Mutations in a nanobody designed against a dinitrogenase iron-molybdenum cofactor biosynthesis domain-containing protein from Rhodospirillales

Target sequence: MRIAVSSNDGKQLCGHAGQARHWLIFEGEMGGRASQIDRLELAPQNVFHHHKDANGPHPLESVQALISKSAGEGFLRRMAKKGIDAKLTTERNAQKAADDYLAGRLKPPPVPGLMSLFCKLRDMFSEH

Starting nanobody (the binder), numbered sequentially along the chain: EVQLVESGGGLVQAGGSLRLSCVASGIDIAGNLHAWYRQPPGNERDWVATINVRGTDYADSVKGRFTVSRDNAKNTLYLQMNSLEPEDTATYYCWDAWKQIWGQGTLVTVSS

All structures and effects on binding described here were computed, not measured.

In round 1, predicted binding after Leu33→Gln/Arg54→Ile was far worse than that of the starting design, and no reliable complex was obtained. Binder Leu33 in CDR1 had rested against target Pro57 and Glu61, while Arg54 in CDR2 had hydrogen-bonded to the backbone of target Glu61 and Val63. The pair made a hydrophobic contact polar and removed a hydrogen-bond donor, and either change could have been responsible.

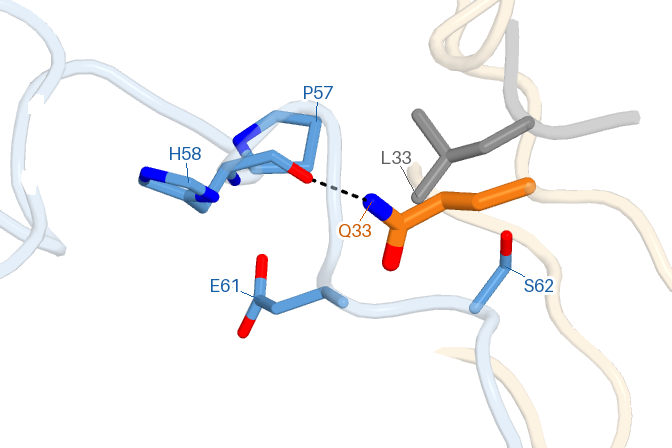
Leu33→Gln near target Pro57, Glu61 and Ser62, with the old side chain gray, the new one orange and target residues blue. Here and below, any dashes link polar atoms that lie close in one sampled model; the text counts only contacts that most of the models share.

In round 2, the mutation was Leu33→Ala, and predicted binding was greatly improved. Alanine kept the contacts with target Pro57 and Glu61 and added a backbone hydrogen bond to Ser62. Binder Asn52 gained a hydrogen bond to target Glu61, and binder Tyr37 and Ala97 settled against target Asn55 and Pro57, respectively, although binder Trp47 and Trp95 each lost a proline contact. The shorter side chain may have let the binder reseat in this sequence context. This variant became the running best.

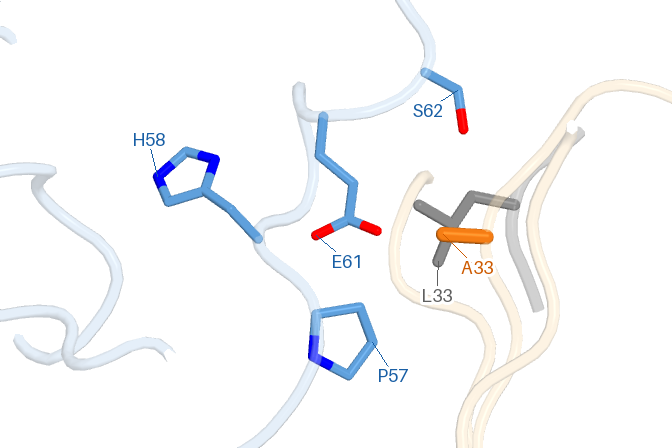
Leu33→Ala near target Pro57, Glu61 and Ser62.

With Ala33→Tyr/Ala97→Asp in place in round 3, binding was predicted to be far weaker than for the running best, and the binder could not be placed with certainty. Both alanines, in CDR1 and CDR3, had touched target Pro57. A bulky ring may have crowded this spot, and a carboxylate is a poor partner for nonpolar proline, but the two effects were not separated.

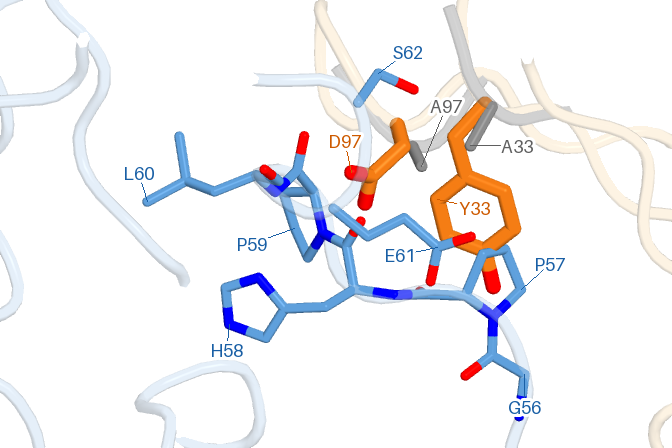
Ala33→Tyr/Ala97→Asp, laid onto the earlier design's pose, near target Pro57, Pro59, Glu61 and Ser62.

In round 4, predicted binding after Asn32→Asp/Lys99→Arg was on par with that of the running best, which was retained. Binder Asn32 in CDR1 had hydrogen-bonded to target Arg2, whereas the aspartate only grazed target Ser62. Binder Lys99 in CDR3 had formed a salt bridge with target Asp38, which the arginine hardly reached despite its equal charge. The contacts did not explain why these losses cost so little.

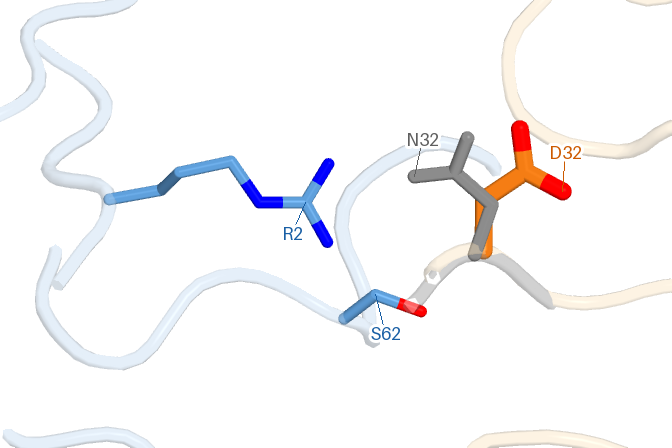
Asn32→Asp near target Arg2 and Ser62.

Round 5 introduced Ala33→Ile/Gln100→Leu, and predicted binding was greatly weakened, leaving no dependable binding mode. Binder Gln100 in CDR3 had hydrogen-bonded to target Asn46 and the backbone of Glu41 and Ala43, while lying against Leu42 and Pro59. A leucine side chain cannot make such bonds. The β-branched isoleucine may also have fitted poorly beside target Pro57.

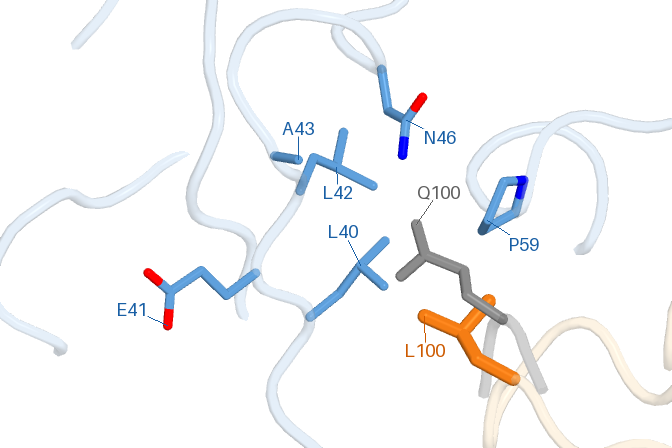
Gln100→Leu near target Glu41, Leu42, Ala43, Asn46 and Pro59.

With Ala97→Gly in place in round 6, modelled binding was far weaker than for the running best, and the complex was no longer well defined. This single mutation removed the methyl group that had met target Pro57. Glycine also frees the backbone, so the loss may have reflected a looser CDR3 as well as the missing nonpolar contact.

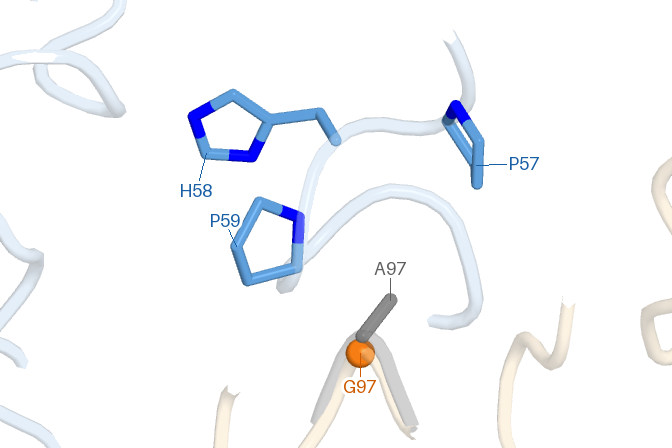
Ala97→Gly near target Pro57, His58 and Pro59.

In round 7, predicted binding after Thr50→Met/Ala97→Leu was far worse than that of the running best, with no credible placement of the binder. Binder Thr50 in CDR2 and Ala97 had both bordered target Pro57. The replacements were hydrophobic but larger, suggesting that the space around this loop proline was limited.

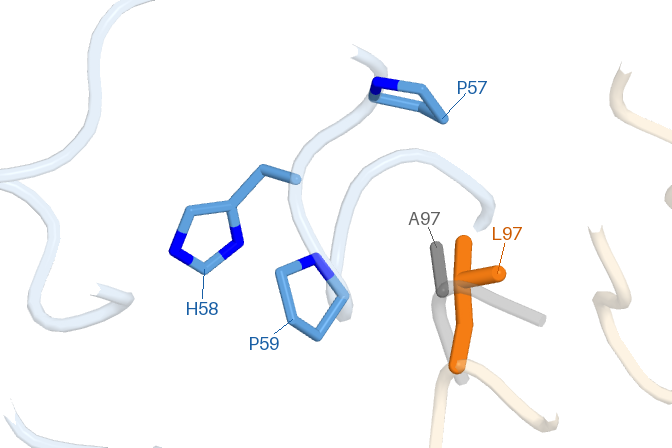
Ala97→Leu near target Pro57, His58 and Pro59.

In round 8, the mutations were Ala35→Gln/Trp95→Phe, and predicted binding fell sharply, with the orientation left unresolved. Binder Ala35 in CDR1 had lain against target Pro57, while Trp95 in CDR3 had only brushed target Asn46 and Pro57. Glutamine may have been too long and polar for the pocket receiving the proline, and the smaller aromatic ring may have altered its wall.

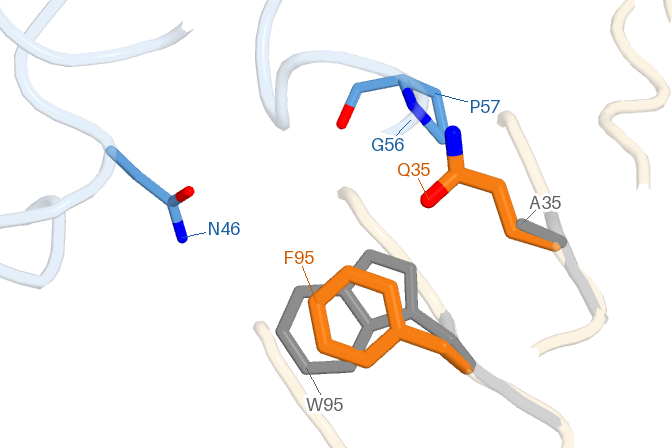
Ala35→Gln/Trp95→Phe, laid onto the earlier design's pose, near target Asn46, Gly56 and Pro57.

With Asn32→Asp/Ala35→Gly in place in round 9, binding was expected to be far weaker than for the running best, and no reliable complex emerged. Binder Asn32 had bonded to target Arg2, and Ala35 had supplied a methyl group to target Pro57. Because Asp32 had been tolerated in round 4, the glycine was the likelier cause, perhaps by leaving a gap beside the proline.

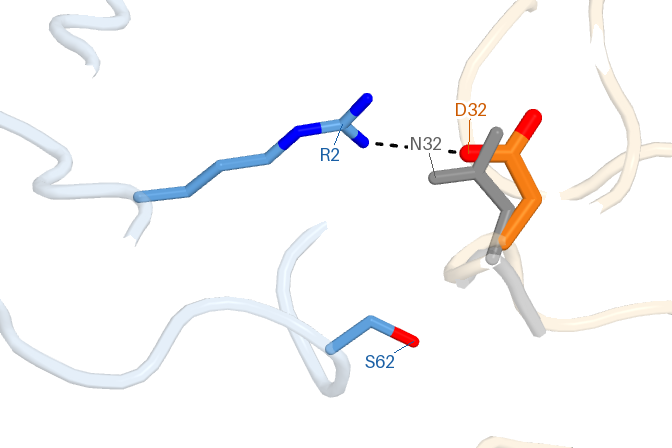
Asn32→Asp near target Arg2 and Ser62.

In round 10, predicted binding after Asn32→Asp/Asn52→Gly was better than that of the running best. Binder Asp32 again gave up the bond to target Arg2 and only skimmed Ser62, and Gly52 in CDR2 made no lasting contact where asparagine had bonded to target Glu61. Binder Val53 moved against target Ser62, while Ala33 lost its contacts with target Glu61 and Ser62. These changes, mostly losses, did not account for the gain, although glycine may have let CDR2 relax. Both mutations were carried forward.

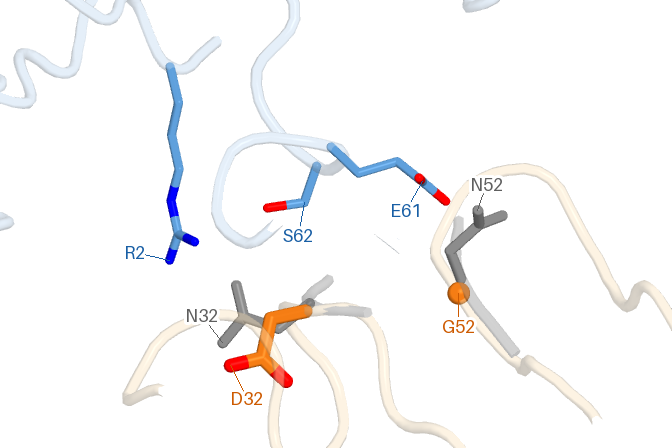
Asn32→Asp/Asn52→Gly near target Arg2, Glu61 and Ser62.

Round 11 introduced Ala33→Leu/Trp98→Leu, and predicted binding was improved relative to the running best. The restored binder Leu33 reached target Pro57, Glu61 and Ser62, where alanine had met only Pro57. In CDR3, binder Trp98 had covered target Ile25, Leu40 and Val63 and hydrogen-bonded to Asp38, and leucine kept only the Ile25 contact. Binder Asp32 now formed a salt bridge with target Arg2, and binder Trp47 and Arg54 gained contacts with target Pro57 and Gly83, respectively, as a few others lapsed.

Leucine at position 33 had been outdone by alanine in round 2, so the preferred size there seemed to depend on the surrounding residues. Neither mutation could be credited alone, and the pair entered the running best.

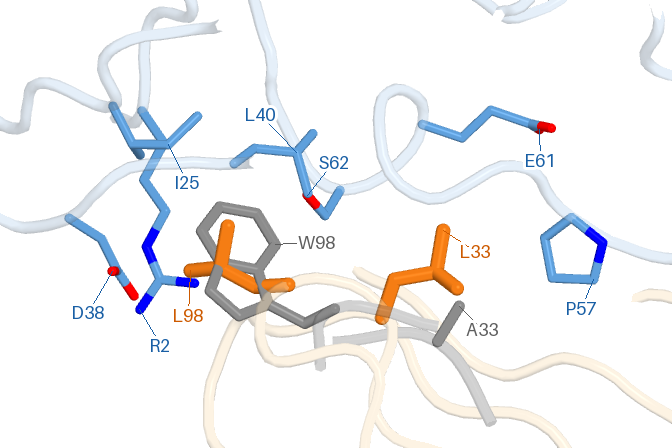
Ala33→Leu/Trp98→Leu near target Arg2, Ile25, Asp38, Pro57, Glu61 and Ser62.

With Ala97→Val/Leu98→Trp in place in round 12, modelled binding was far weaker than for the running best. Binder Ala97 had only lightly touched target Pro59 and Ser62, whereas valine pressed against Pro57 and Pro59. The tryptophan kept target Ile25 and regained Val63 and the bond to Asp38. However, binder Trp95 lost both target prolines, and binder Gln100 lost target Leu40. The added bulk apparently won local contacts at the expense of neighbouring CDR3 residues.

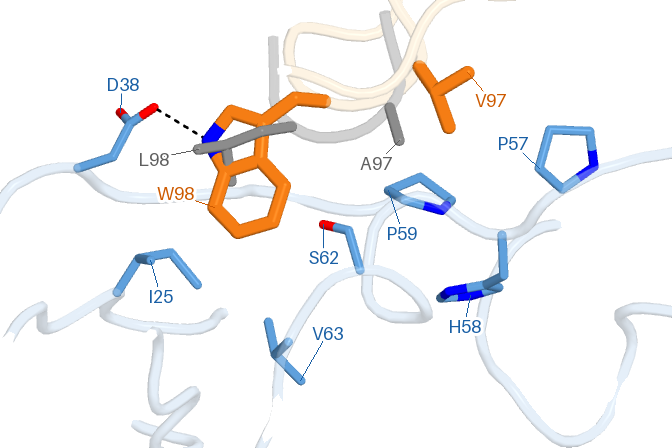
Ala97→Val/Leu98→Trp near target Ile25, Asp38, Pro57, Pro59 and Val63.

In round 13, predicted binding after Asp32→Asn was worse than that of the running best. The salt bridge to target Arg2 became a neutral hydrogen bond. As the two side chains are nearly the same size, this single mutation suggested that negative charge helped once binder position 32 was within reach of the arginine.

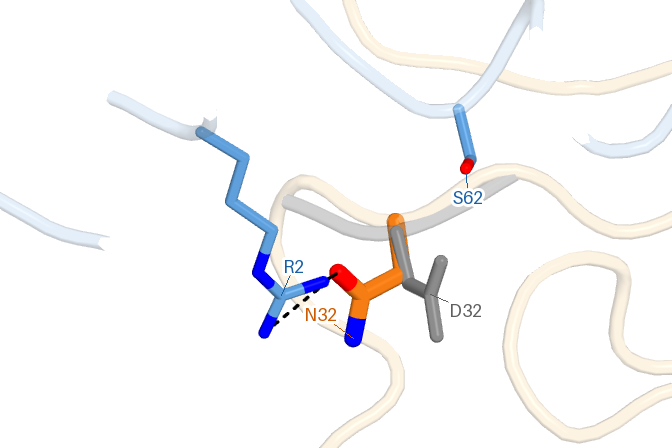
Asp32→Asn near target Arg2 and Ser62.

In round 14, the mutation was Arg54→His, and predicted binding was essentially unchanged, so the running best was kept. Binder Arg54 had hydrogen-bonded to the backbone of target Glu61, Val63 and Lys82 and lain against Gly83. Histidine retained only the Val63 bond, while binder Lys99 gained close contact with target Asp38. A shorter polar side chain thus appeared sufficient here.

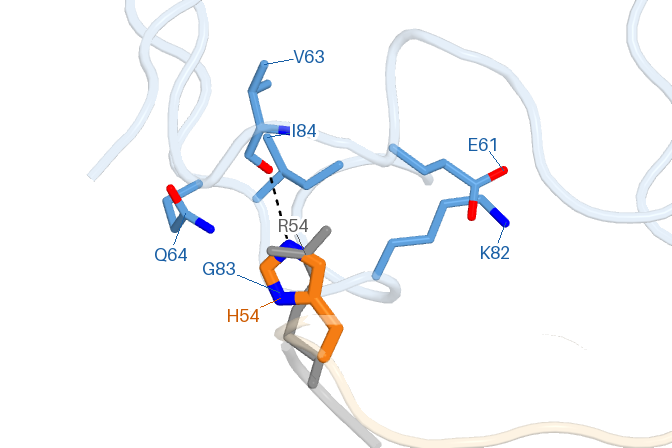
Arg54→His near target Glu61, Val63, Lys82 and Gly83.

With Ala30→Lys/Ala97→Gly in place in round 15, binding was predicted to be far weaker than for the running best. Binder position 30 in CDR1 made no persistent target contact with either side chain. Gly97 grazed target Leu40 and Pro59 instead of Pro59 and Ser62, and binder Val53 picked up target Gln64. These small shifts did not explain the drop, but round 6 pointed to the glycine, possibly through its effect on CDR3 shape.

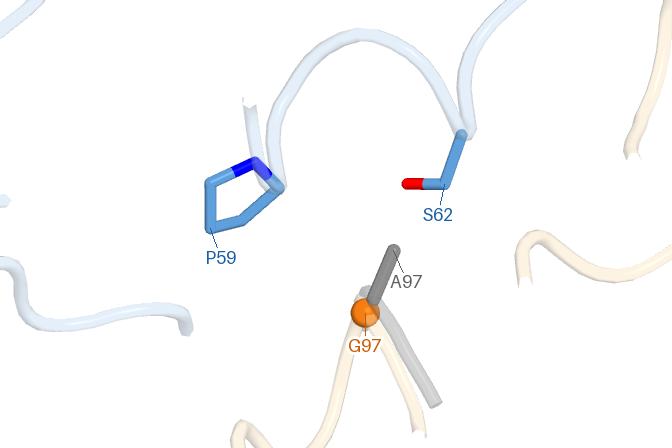
Ala97→Gly near target Pro59 and Ser62.

In round 16, predicted binding after Ala35→Leu/Ala97→Arg was far worse than that of the running best, and the binder had no well-defined position. Binder Ala35 had sat against target Pro57, and Ala97 at the edge of target Pro59 and Ser62. Both replacements probably needed more room than was available, and arginine also brought a charge close to the prolines.

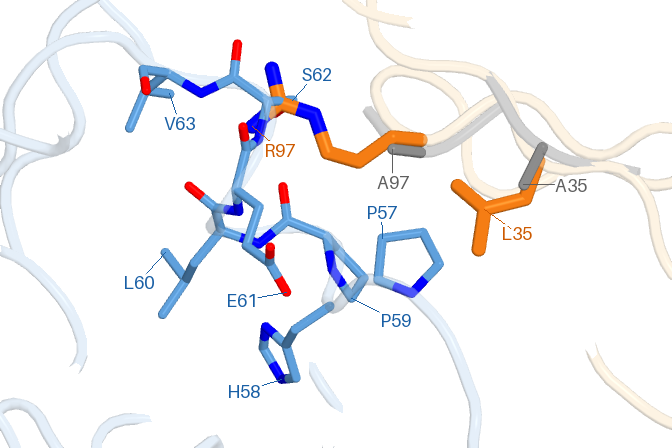
Ala35→Leu/Ala97→Arg, laid onto the earlier design's pose, near target Pro57, Pro59 and Ser62.

Round 17 introduced Leu98→Phe/Lys99→Arg, and predicted binding was greatly weakened. Binder Phe98 added target Leu40 to the Ile25 contact, but Arg99 lost the salt bridge to target Asp38. Binder Gln100 gained target Leu42 and Ala43, while binder Trp47 lost target Pro57 and binder Arg54 lost target Val63 and Gly83. Since Arg99 had been tolerated in round 4, the aromatic ring may have shifted the binder, although the background differed.

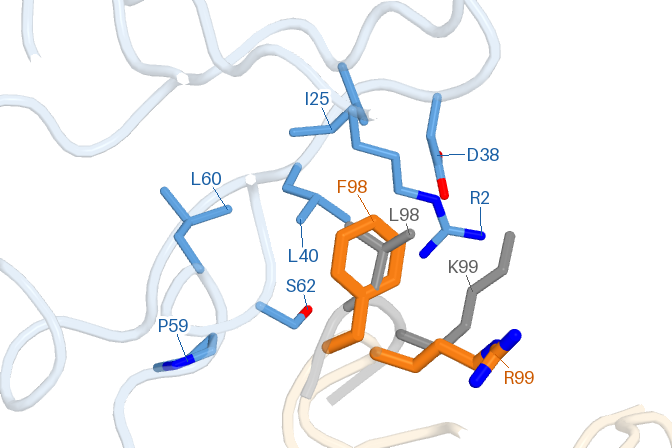
Leu98→Phe/Lys99→Arg near target Ile25, Asp38 and Leu40.

With Leu33→Trp/Ala97→Pro in place in round 18, modelled binding was far weaker than for the running best, and no trustworthy complex was obtained. Tryptophan may have overfilled the space that binder Leu33 occupied against target Pro57, Glu61 and Ser62. Proline, replacing the alanine beside target Pro59, would have restricted the CDR3 backbone and removed its amide hydrogen.

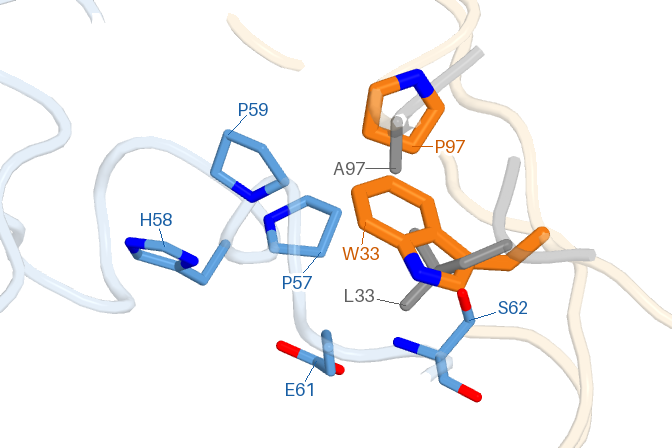
Leu33→Trp/Ala97→Pro near target Pro57, Pro59, Glu61 and Ser62.

The best design overall was that of round 11, which differed from the start by Asn32→Asp/Asn52→Gly/Trp98→Leu. It was predicted to bind far better than the starting design, with a confidently modelled interface.

Final sequence: EVQLVESGGGLVQAGGSLRLSCVASGIDIAGDLHAWYRQPPGNERDWVATIGVRGTDYADSVKGRFTVSRDNAKNTLYLQMNSLEPEDTATYYCWDALKQIWGQGTLVTVSS

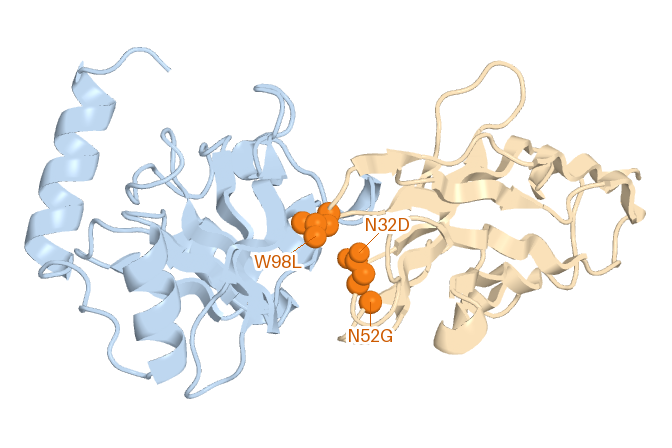
The whole final complex, with the target pale blue, the binder pale orange and the side chains that differ from the start as orange spheres.

The predictions favored a close, largely nonpolar fit around target Pro57 and Pro59, supplied by binder Leu33, Ala35, Trp47, Thr50 and Trp95. Alanine was preferred at binder positions 35 and 97, where every variant with a smaller or larger residue fared far worse, although only Ala97→Gly was tested alone. Position 33 accepted alanine or leucine depending on context. On the target's strands, the favored design set Asp32 against target Arg2, Leu98 against target Ile25 and Lys99 against target Asp38. Binder Tyr37, Arg54 and Gln100 hydrogen-bonded to the target backbone at Asn55, Val63 and Glu41, respectively, with histidine serving about as well at position 54. Glycine at position 52 accompanied a predicted gain without steadily contacting the target. The predictions argued against bulk, charge or glycine beside the two prolines and, less firmly, against returning an aromatic ring to position 98, even where a larger side chain made more contacts of its own.